User: A phenylalanine sits beside a proline in a loop of this DUF59 domain-containing protein from Chloroflexota. How does a minibinder meet it?

Target: MSEQTNTSSPKPNRPEWEARKTHPKLAEQAEKALRTVVDPELGMDVVTLGLIRNLQIFDESANLVMILTTPFCPYGPAILEAARRKVEEALQKPTTIELGEEIWERDMMEEGAAEMLGLW

Starting minibinder: SPEEDEEEFEEIVEELIEIIEEFLEEEEDLSEEEKEFLEEEKKGAKHKGPRSLLFSIYKLALLFYSKANSRLRSKLKRLWYSLVRIVRRRR

Modelled complex:
Amino acid sequence: MSEQTNTSSPKPNRPEWEARKTHPKLAEQAEKALRTVVDPELGMDVVTLGLIRNLQIFDESANLVMILTTPFCPYGPAILEAARRKVEEALQKPTTIELGEEIWERDMMEEGAAEMLGLW
Amino acid sequence: SPEEDEEEFEEIVEELIEIIEEFLEEEEDLSEEEKEFLEEEKKGAKHKGPRSLLFSIYKLALLFYSKANSRLRSKLKRLWYSLVRIVRRRR
């Protein structure tokens, strides 16, 4: 019937945030705010890099699941806090941040971003 | 080779335990919570597979890398990238 199986190339590893299903306008607002948070080592924002693994929005709060490109960046804690703060400001909700368990990989980036950095 | 990866993994486990011991002995400003975390990671390291150990190193780096001297930082980075290579080969 359908022949979708002959494509074996890795797909971009970009999970759909829960908030996009439950609160699409707020998720859009949070995304815009998050795109202002830049990883100073790579010069790209955390959304383009694929570092935001999930956003959950509740009645009185929000939770952000985020990773870093490397755990050794001295700016890592500051980037995490900046992301939390931007979402909190955008949503007007107390926002917590949770460290994701995934290892960052190039296929988490938006299409074309890896080529700009010379990553393959 | 799987045998070389297994030997390398065992070396990573042993070296991680040494790094944790060094943190416990040398860092003056560890909270009781931080000490407990380090002790639990040390105790459990030999029982973890590569992916679980990788997340342990990730958390250790995030929490303690900025406190570490340059030698410990270099060791932790080397362990991380070595283990990432093993995890990616095993998928």

Advisor: The binder's third and fourth helices surround that pair, target Pro71 and Phe72, and reach a second stretch, Leu99 to Trp104. All structures and binding outcomes here are computer predictions, not measurements.

User: Taking that binder as the working design, what does p.Phe55Tyr + p.Tyr58Val + p.Trp80Val do?

Advisor: It is predicted to bind much worse, with no reliable pose. Binder Tyr58 hydrogen-bonds to the target's Leu68 backbone, and Trp80 covers target Pro71, Phe72 and Ile103. Small valines probably leave gaps.

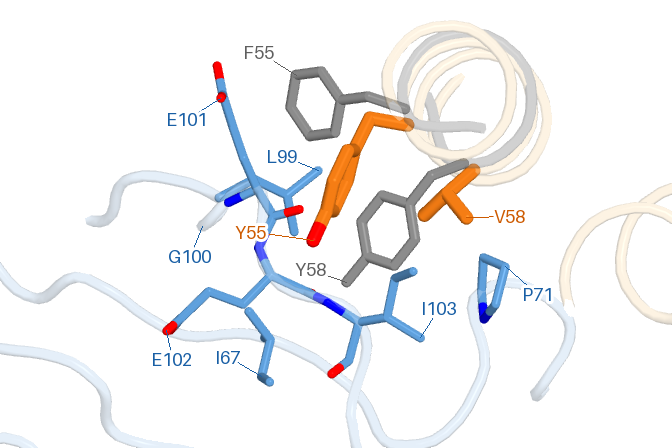
Mutations p.Tyr58Val + p.Phe55Tyr overlaid on the earlier pose, with old side chains gray, new ones orange and target residues, including Pro71 and Leu99, blue. These views use one predicted model apiece and draw its polar contacts as dashes; the text goes by what most predictions agree on, which may be fewer bonds.

User: And p.Arg88Ile alone?

Advisor: Predicted binding is weaker, and the placement uncertain. In helix 4, Arg88 hydrogen-bonds to the target's Trp104 backbone, which isoleucine's side chain cannot do.

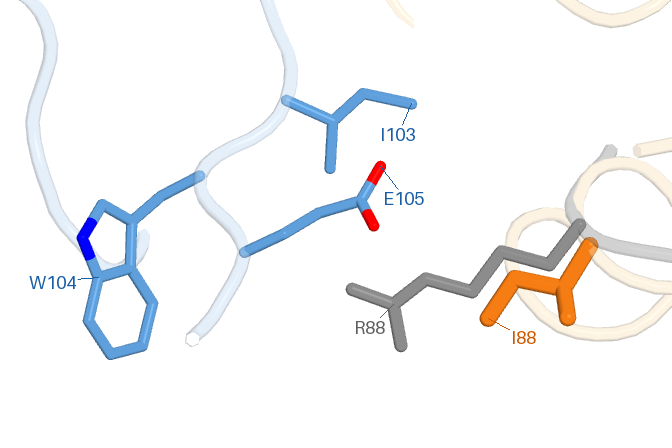
Mutation p.Arg88Ile overlaid on the earlier pose, near target Trp104.

User: What about p.Phe55Leu + p.Tyr65Trp + p.Tyr81Met?

Advisor: This is expected to reduce affinity sharply. Phe55 lies against target Glu101, while Tyr65 meets target Phe72 and Tyr81 grazes it. Changing these rings may spoil the fit, but no dependable pose shows how.

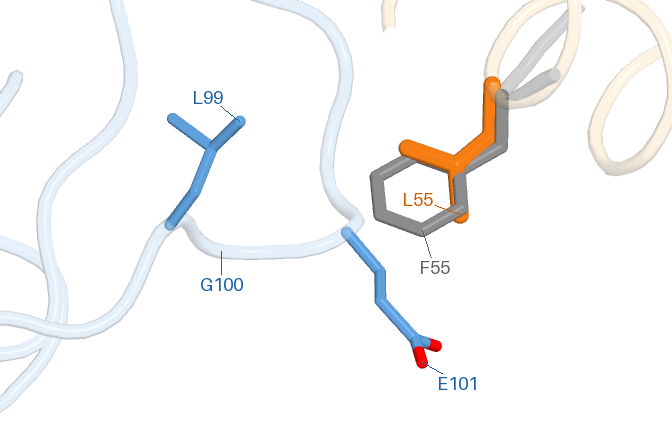
Mutation p.Phe55Leu near target Leu99 and Glu101.

User: How does p.Leu54Lys + p.Phe55Trp + p.Trp80Phe fare?

Advisor: It is predicted to bind far more weakly, without a settled position. Leu54 and Trp80 both rest on target Ile103, which may be poorly served by a charge and a smaller ring.

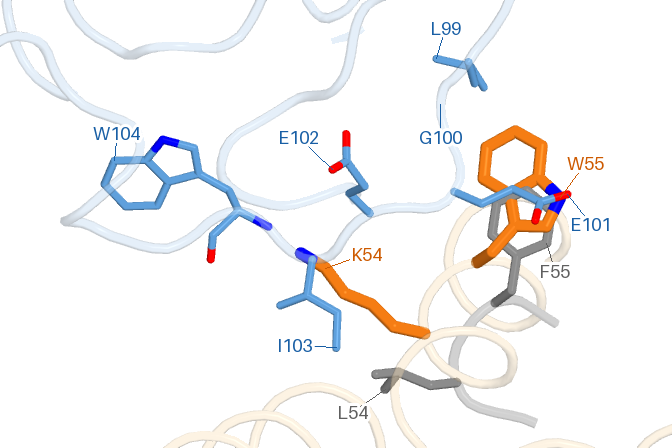
Mutations p.Phe55Trp + p.Leu54Lys near target Glu101 and Ile103.

User: And p.Leu54Tyr + p.Lys77Leu + p.Trp80Leu?

Advisor: Predicted binding is much weaker, and the pose unresolved. Lys77 and Trp80 both lean on target Phe72, and leucines may fall short of it.

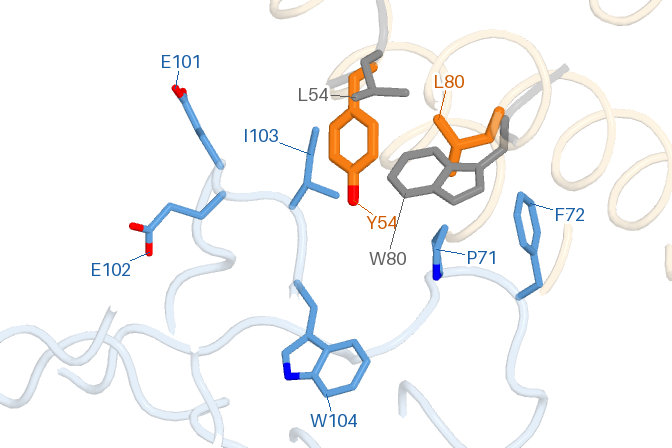
Mutations p.Leu54Tyr + p.Trp80Leu overlaid on the earlier pose, near target Phe72 and Ile103.

User: What comes of p.Phe55Tyr + p.Tyr58Gln + p.Leu62Val?

Advisor: The variant is predicted to bind worse. Tyr58 and Leu62 in helix 3 share target Leu99, so shrinking both may thin the packing here, though no trustworthy pose confirms it.

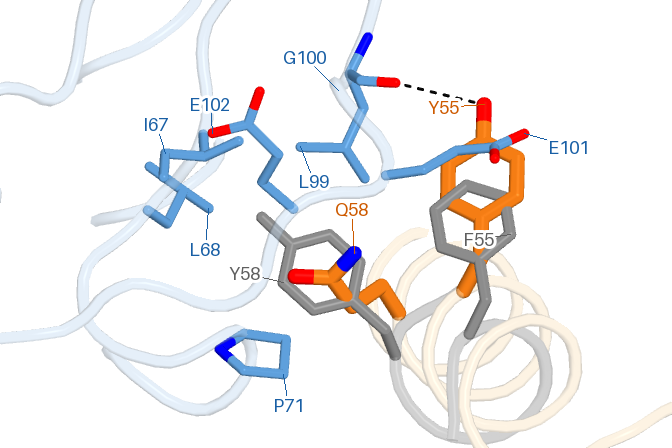
Mutations p.Tyr58Gln + p.Phe55Tyr near target Pro71, Leu99 and Glu101.

User: What does p.Val84Arg do?

Advisor: It is expected to enhance affinity, and joins the working design. Val84 in helix 4 has no lasting target contact, whereas the longer arginine just reaches target Ile103. That reach may help, although so light a touch is an incomplete explanation.

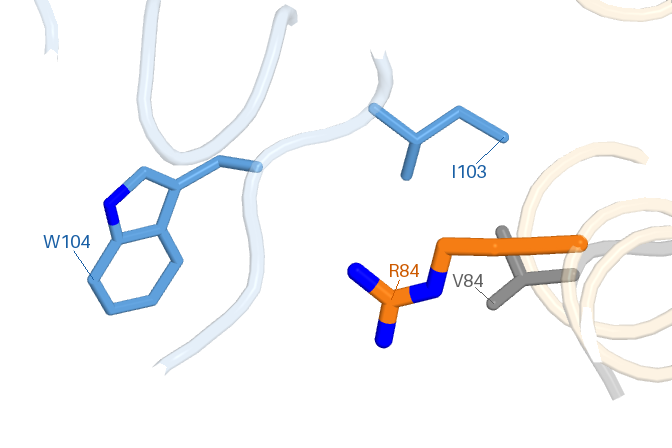
Mutation p.Val84Arg near target Ile103 and Trp104.

User: Next, p.His47Arg + p.Tyr58Met + p.Leu63Tyr?

Advisor: Predicted binding is far weaker. Met58 keeps tyrosine's contacts with target Pro71 and Leu99 but loses the hydrogen bond to Leu68. That is a plausible cause, since binder positions 47 and 63 make no consistent contact before or after.

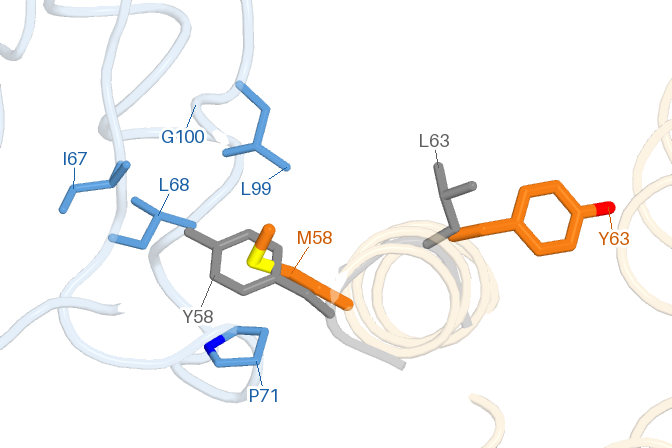
Mutations p.Tyr58Met + p.Leu63Tyr near target Leu68, Pro71 and Leu99.

User: And p.Tyr58Glu + p.Leu76Phe + p.Arg91Met?

Advisor: It is predicted to bind much more weakly, with no clear placement. Leu76 only brushes target Phe72, and Arg91 has no regular partner. Glu58 is the likelier problem, bringing a charge toward nonpolar target Pro71 and Leu99.

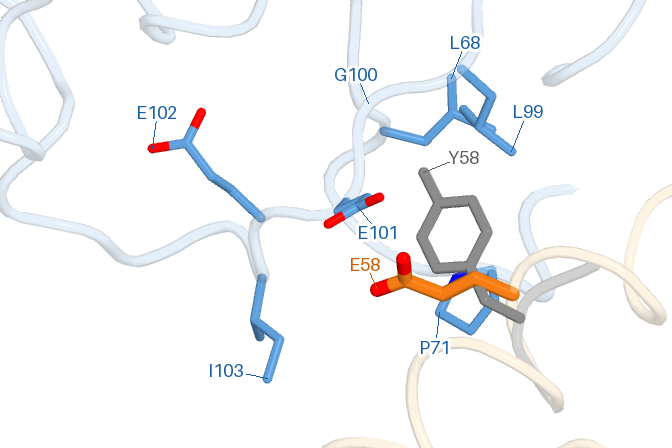
Mutation p.Tyr58Glu near target Leu68, Pro71 and Leu99.

User: What about p.Phe55His + p.Trp80Ile + p.Arg88Met?

Advisor: These are expected to reduce affinity greatly, and the pose is uncertain. Phe55 now spans target Leu99 to Glu101, and Trp80 covers Pro71 and Phe72, so smaller replacements may weaken both patches. Arg88 by now only skims the target.

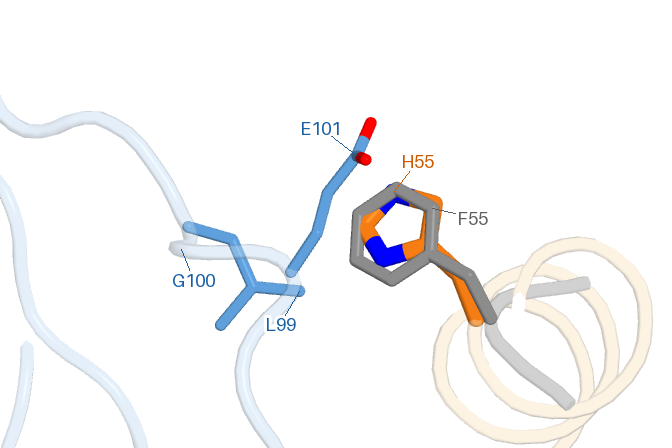
Mutation p.Phe55His overlaid on the earlier pose, near target Leu99 to Glu101.

User: How does p.Glu8Ile + p.Leu62Val + p.Leu63Tyr fare?

Advisor: It is predicted to bind more tightly, and all three enter the working design. Leu62 meets target Pro77 and Leu99; Val62 meets Leu68, Pro71 and Leu99, perhaps letting helix 3 sit closer. Tyr63 newly brushes target Leu80 and Leu99, while position 8 stays off the interface. No mutation earns the credit alone.

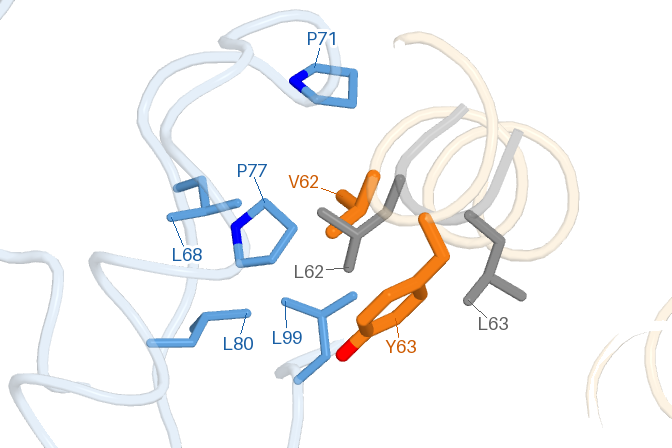
Mutations p.Leu62Val + p.Leu63Tyr near target Pro71, Pro77 and Leu99.

User: And p.Leu54Glu + p.Tyr81Trp + p.Arg84Lys?

Advisor: Predicted binding is weaker. Leu54 and Arg84 both lie against target Ile103; Glu54 hardly reaches it and Lys84 lets go. Trp81 also loses tyrosine's contact with target Phe72, so reduced nonpolar packing may be responsible.

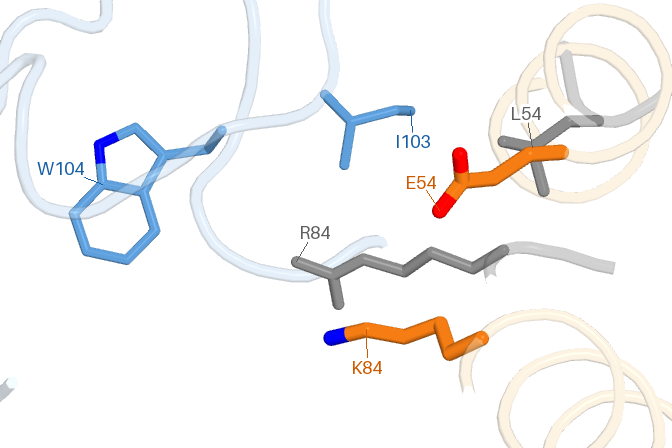
Mutations p.Leu54Glu + p.Arg84Lys near target Ile103.

User: What of p.Arg51His + p.Val62Leu + p.Lys77Ala?

Advisor: It is predicted to bind far worse. The restored Leu62 trades target Pro71 for Gly76 and Pro77, and Trp80 leaves Ile103, suggesting a shifted fit. Ala77 still touches target Phe72, His51 grazes Glu101, and Arg91 gains a salt bridge to Glu105, apparently without compensating.

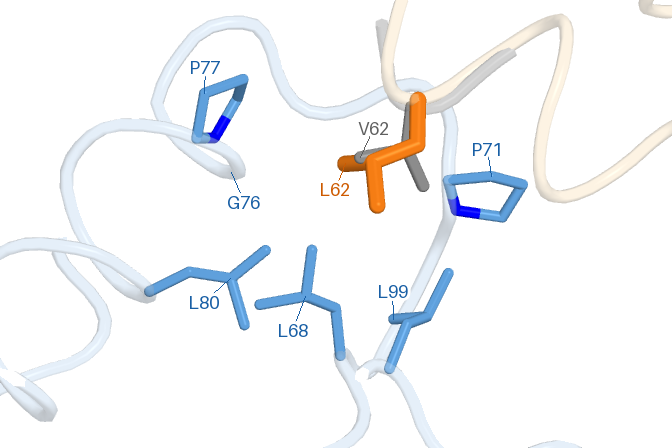
Mutation p.Val62Leu near target Pro71, Gly76 and Pro77.

User: And p.Ala61Lys + p.Val62Ile + p.Lys77Arg?

Advisor: Predicted binding is much weaker, with no credible pose. Ala61 nestles against target Pro71 and Phe72, where lysine probably has no room. Enlarging positions 62 and 77 could add to the crowding.

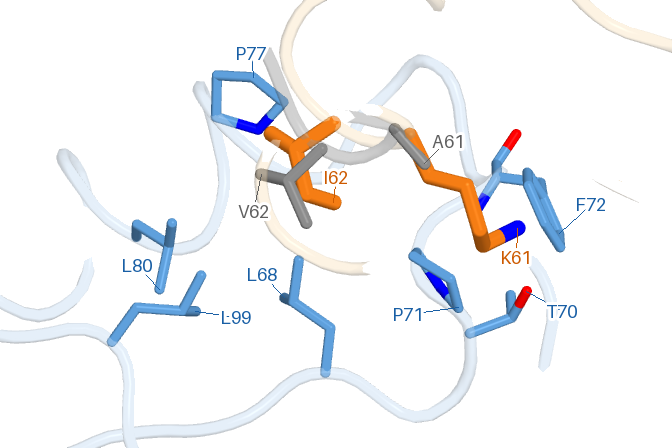
Mutations p.Val62Ile + p.Ala61Lys overlaid on the earlier pose, near target Pro71 and Phe72.

User: What does p.Tyr58Phe + p.Val62Ala + p.Tyr63Asp do?

Advisor: It is expected to reduce affinity markedly, and cannot be placed reliably. Phe58 lacks the hydroxyl that bonds to target Leu68, Ala62 offers less packing surface, and Asp63 brings charge near target Leu80 and Leu99. Any could contribute.

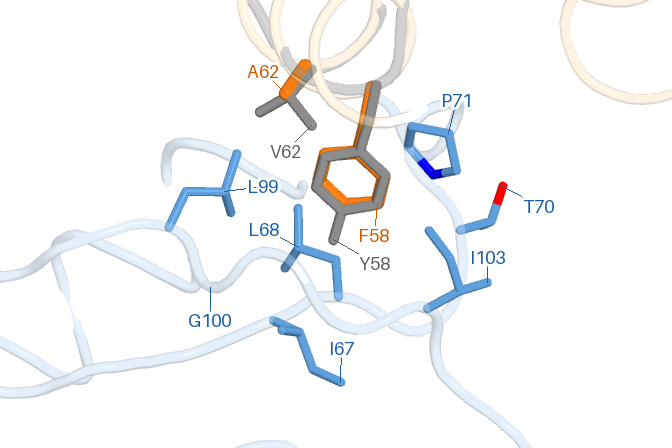
Mutations p.Tyr58Phe + p.Val62Ala overlaid on the earlier pose, near target Leu68 and Pro71.

User: What about p.Ile12Val + p.Leu38Ile + p.Lys46Arg?

Advisor: This variant is predicted to bind better and becomes the working design. These positions in helices 1 and 2 make no sustained target contact before or after, and Trp80 even loses target Ile103. The contacts do not explain the gain.

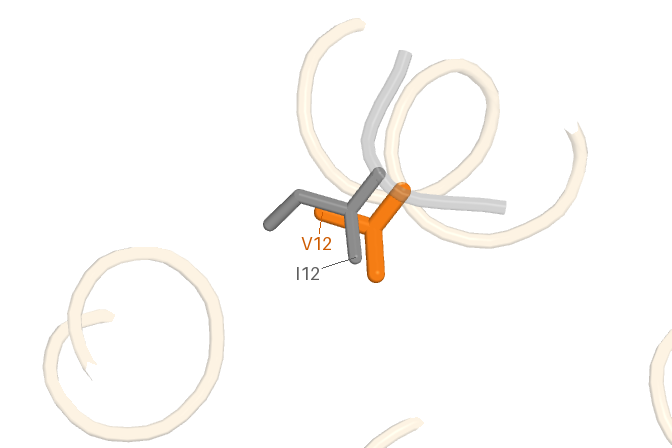
Mutation p.Ile12Val, with no target residue close enough to draw.

User: And p.Phe55Leu + p.Ala61Val + p.Arg88Lys?

Advisor: It is predicted to bind far more weakly. Leu55 keeps target Glu101 but loses Leu99 and Gly100, perhaps for want of a flat ring. Val61 retains target Pro71 and Phe72 but may crowd them. Lys88 skims target Glu105 as arginine does, and Trp80 regains Ile103.

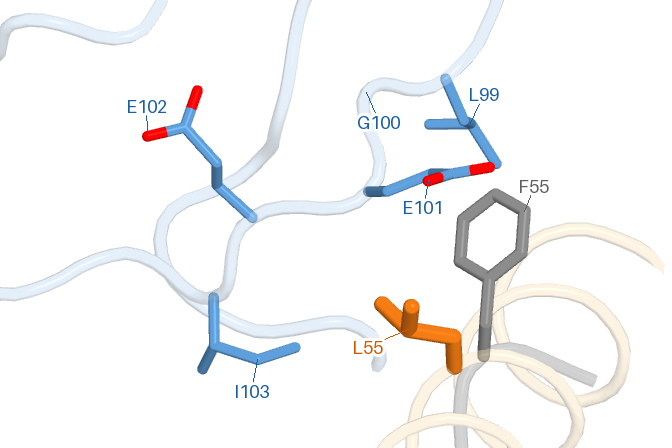
Mutation p.Phe55Leu near target Leu99 to Glu101.

User: How does p.Glu33Ala + p.Phe37Arg + p.Lys77Glu fare?

Advisor: Predicted binding is much weaker, though contacts hardly show why. Glu77 still meets target Phe72, positions 33 and 37 stay off the interface, and Tyr63 and Trp80 gain packing with target Leu80 and Ile103, respectively. The charge reversal may suit this acidic target poorly, or Arg37 may disturb the binder's fold.

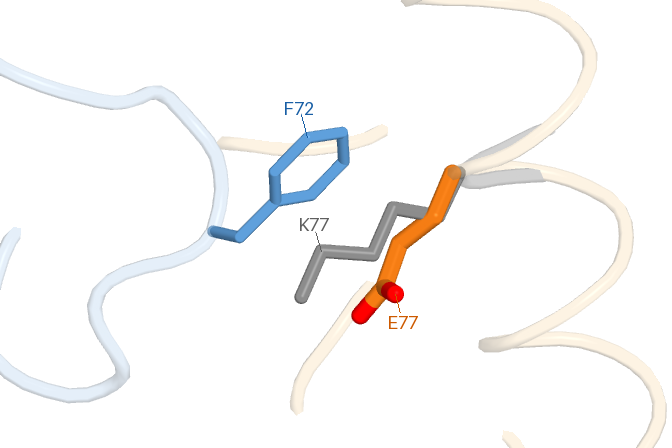
Mutation p.Lys77Glu beside target Phe72.

User: And p.Phe55Tyr + p.Tyr58Gln + p.Ser66Ala?

Advisor: Predicted binding is about the same, so the working design stays. Gln58 gives up target Leu68 and Leu99 but keeps Pro71 and hydrogen-bonds to the Gly100 backbone, while Tyr55 bonds to the Leu99 backbone. Ala66 loses a faint contact with target Pro74, Tyr81 leaves Phe72, and Trp80 regains Ile103. The new bonds may offset the losses. This pair at 55 and 58 appeared earlier in a variant predicted to bind worse, so context seems to matter.

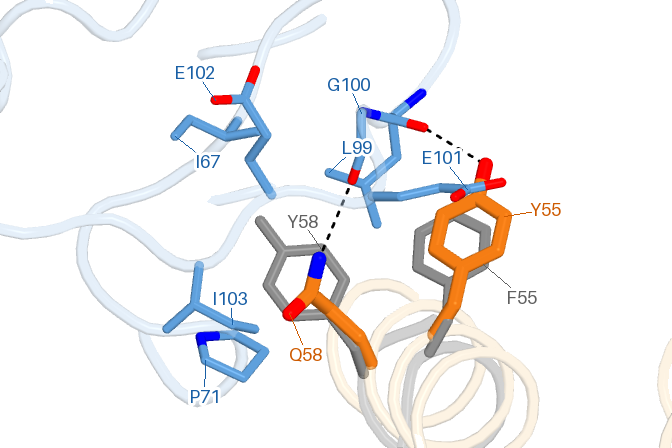
Mutations p.Tyr58Gln + p.Phe55Tyr near target Pro71, Leu99 and Gly100.

User: Which design comes out best?

Advisor: The one carrying p.Glu8Ile + p.Ile12Val + p.Leu38Ile + p.Lys46Arg + p.Leu62Val + p.Leu63Tyr + p.Val84Arg. It is predicted to bind much better than the start, with a confidently modelled interface.

Final minibinder: SPEEDEEIFEEVVEELIEIIEEFLEEEEDLSEEEKEFIEEEKKGARHKGPRSLLFSIYKLAVYFYSKANSRLRSKLKRLWYSLRRIVRRRR

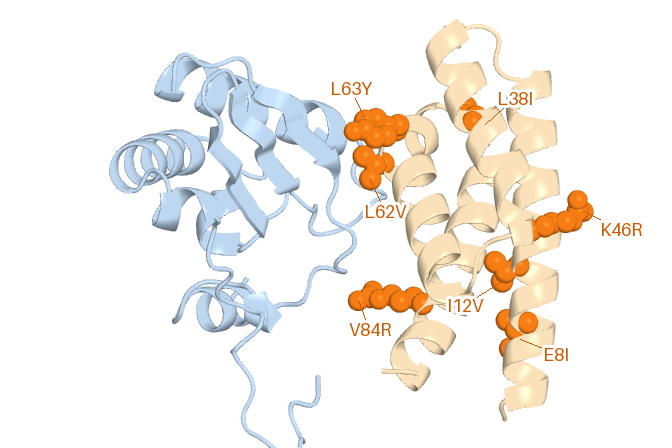
The final complex, target pale blue and binder pale orange, with side chains that differ from the start as orange spheres.

User: What does this target want from a binder?

Advisor: The predictions favor enclosing target Pro71 and Phe72 with small Ala61, aromatic Tyr65, Trp80 and Tyr81, and the long chain of Lys77. Compact Val62 touches target Leu68, Pro71, Pro77 and Leu99, with a backbone hydrogen bond to Pro71, and Tyr63 covers Pro77 and Leu99.

Along the target's second stretch, they favor a ring at binder position 55, nonpolar Leu54 and long Arg84 against Ile103, and Arg91 pairing with Glu105. Position 58 appears to need both packing and a hydrogen bond to the target backbone, from tyrosine or, in one setting, glutamine alongside Tyr55.

They argue against shrinking Trp80, enlarging Ala61, placing acids at 54, 58, 63 or 77, and putting isoleucine at 88. Only p.Val84Arg and p.Arg88Ile appear alone, so the other preferences are inferred from combined mutations and modelled contacts.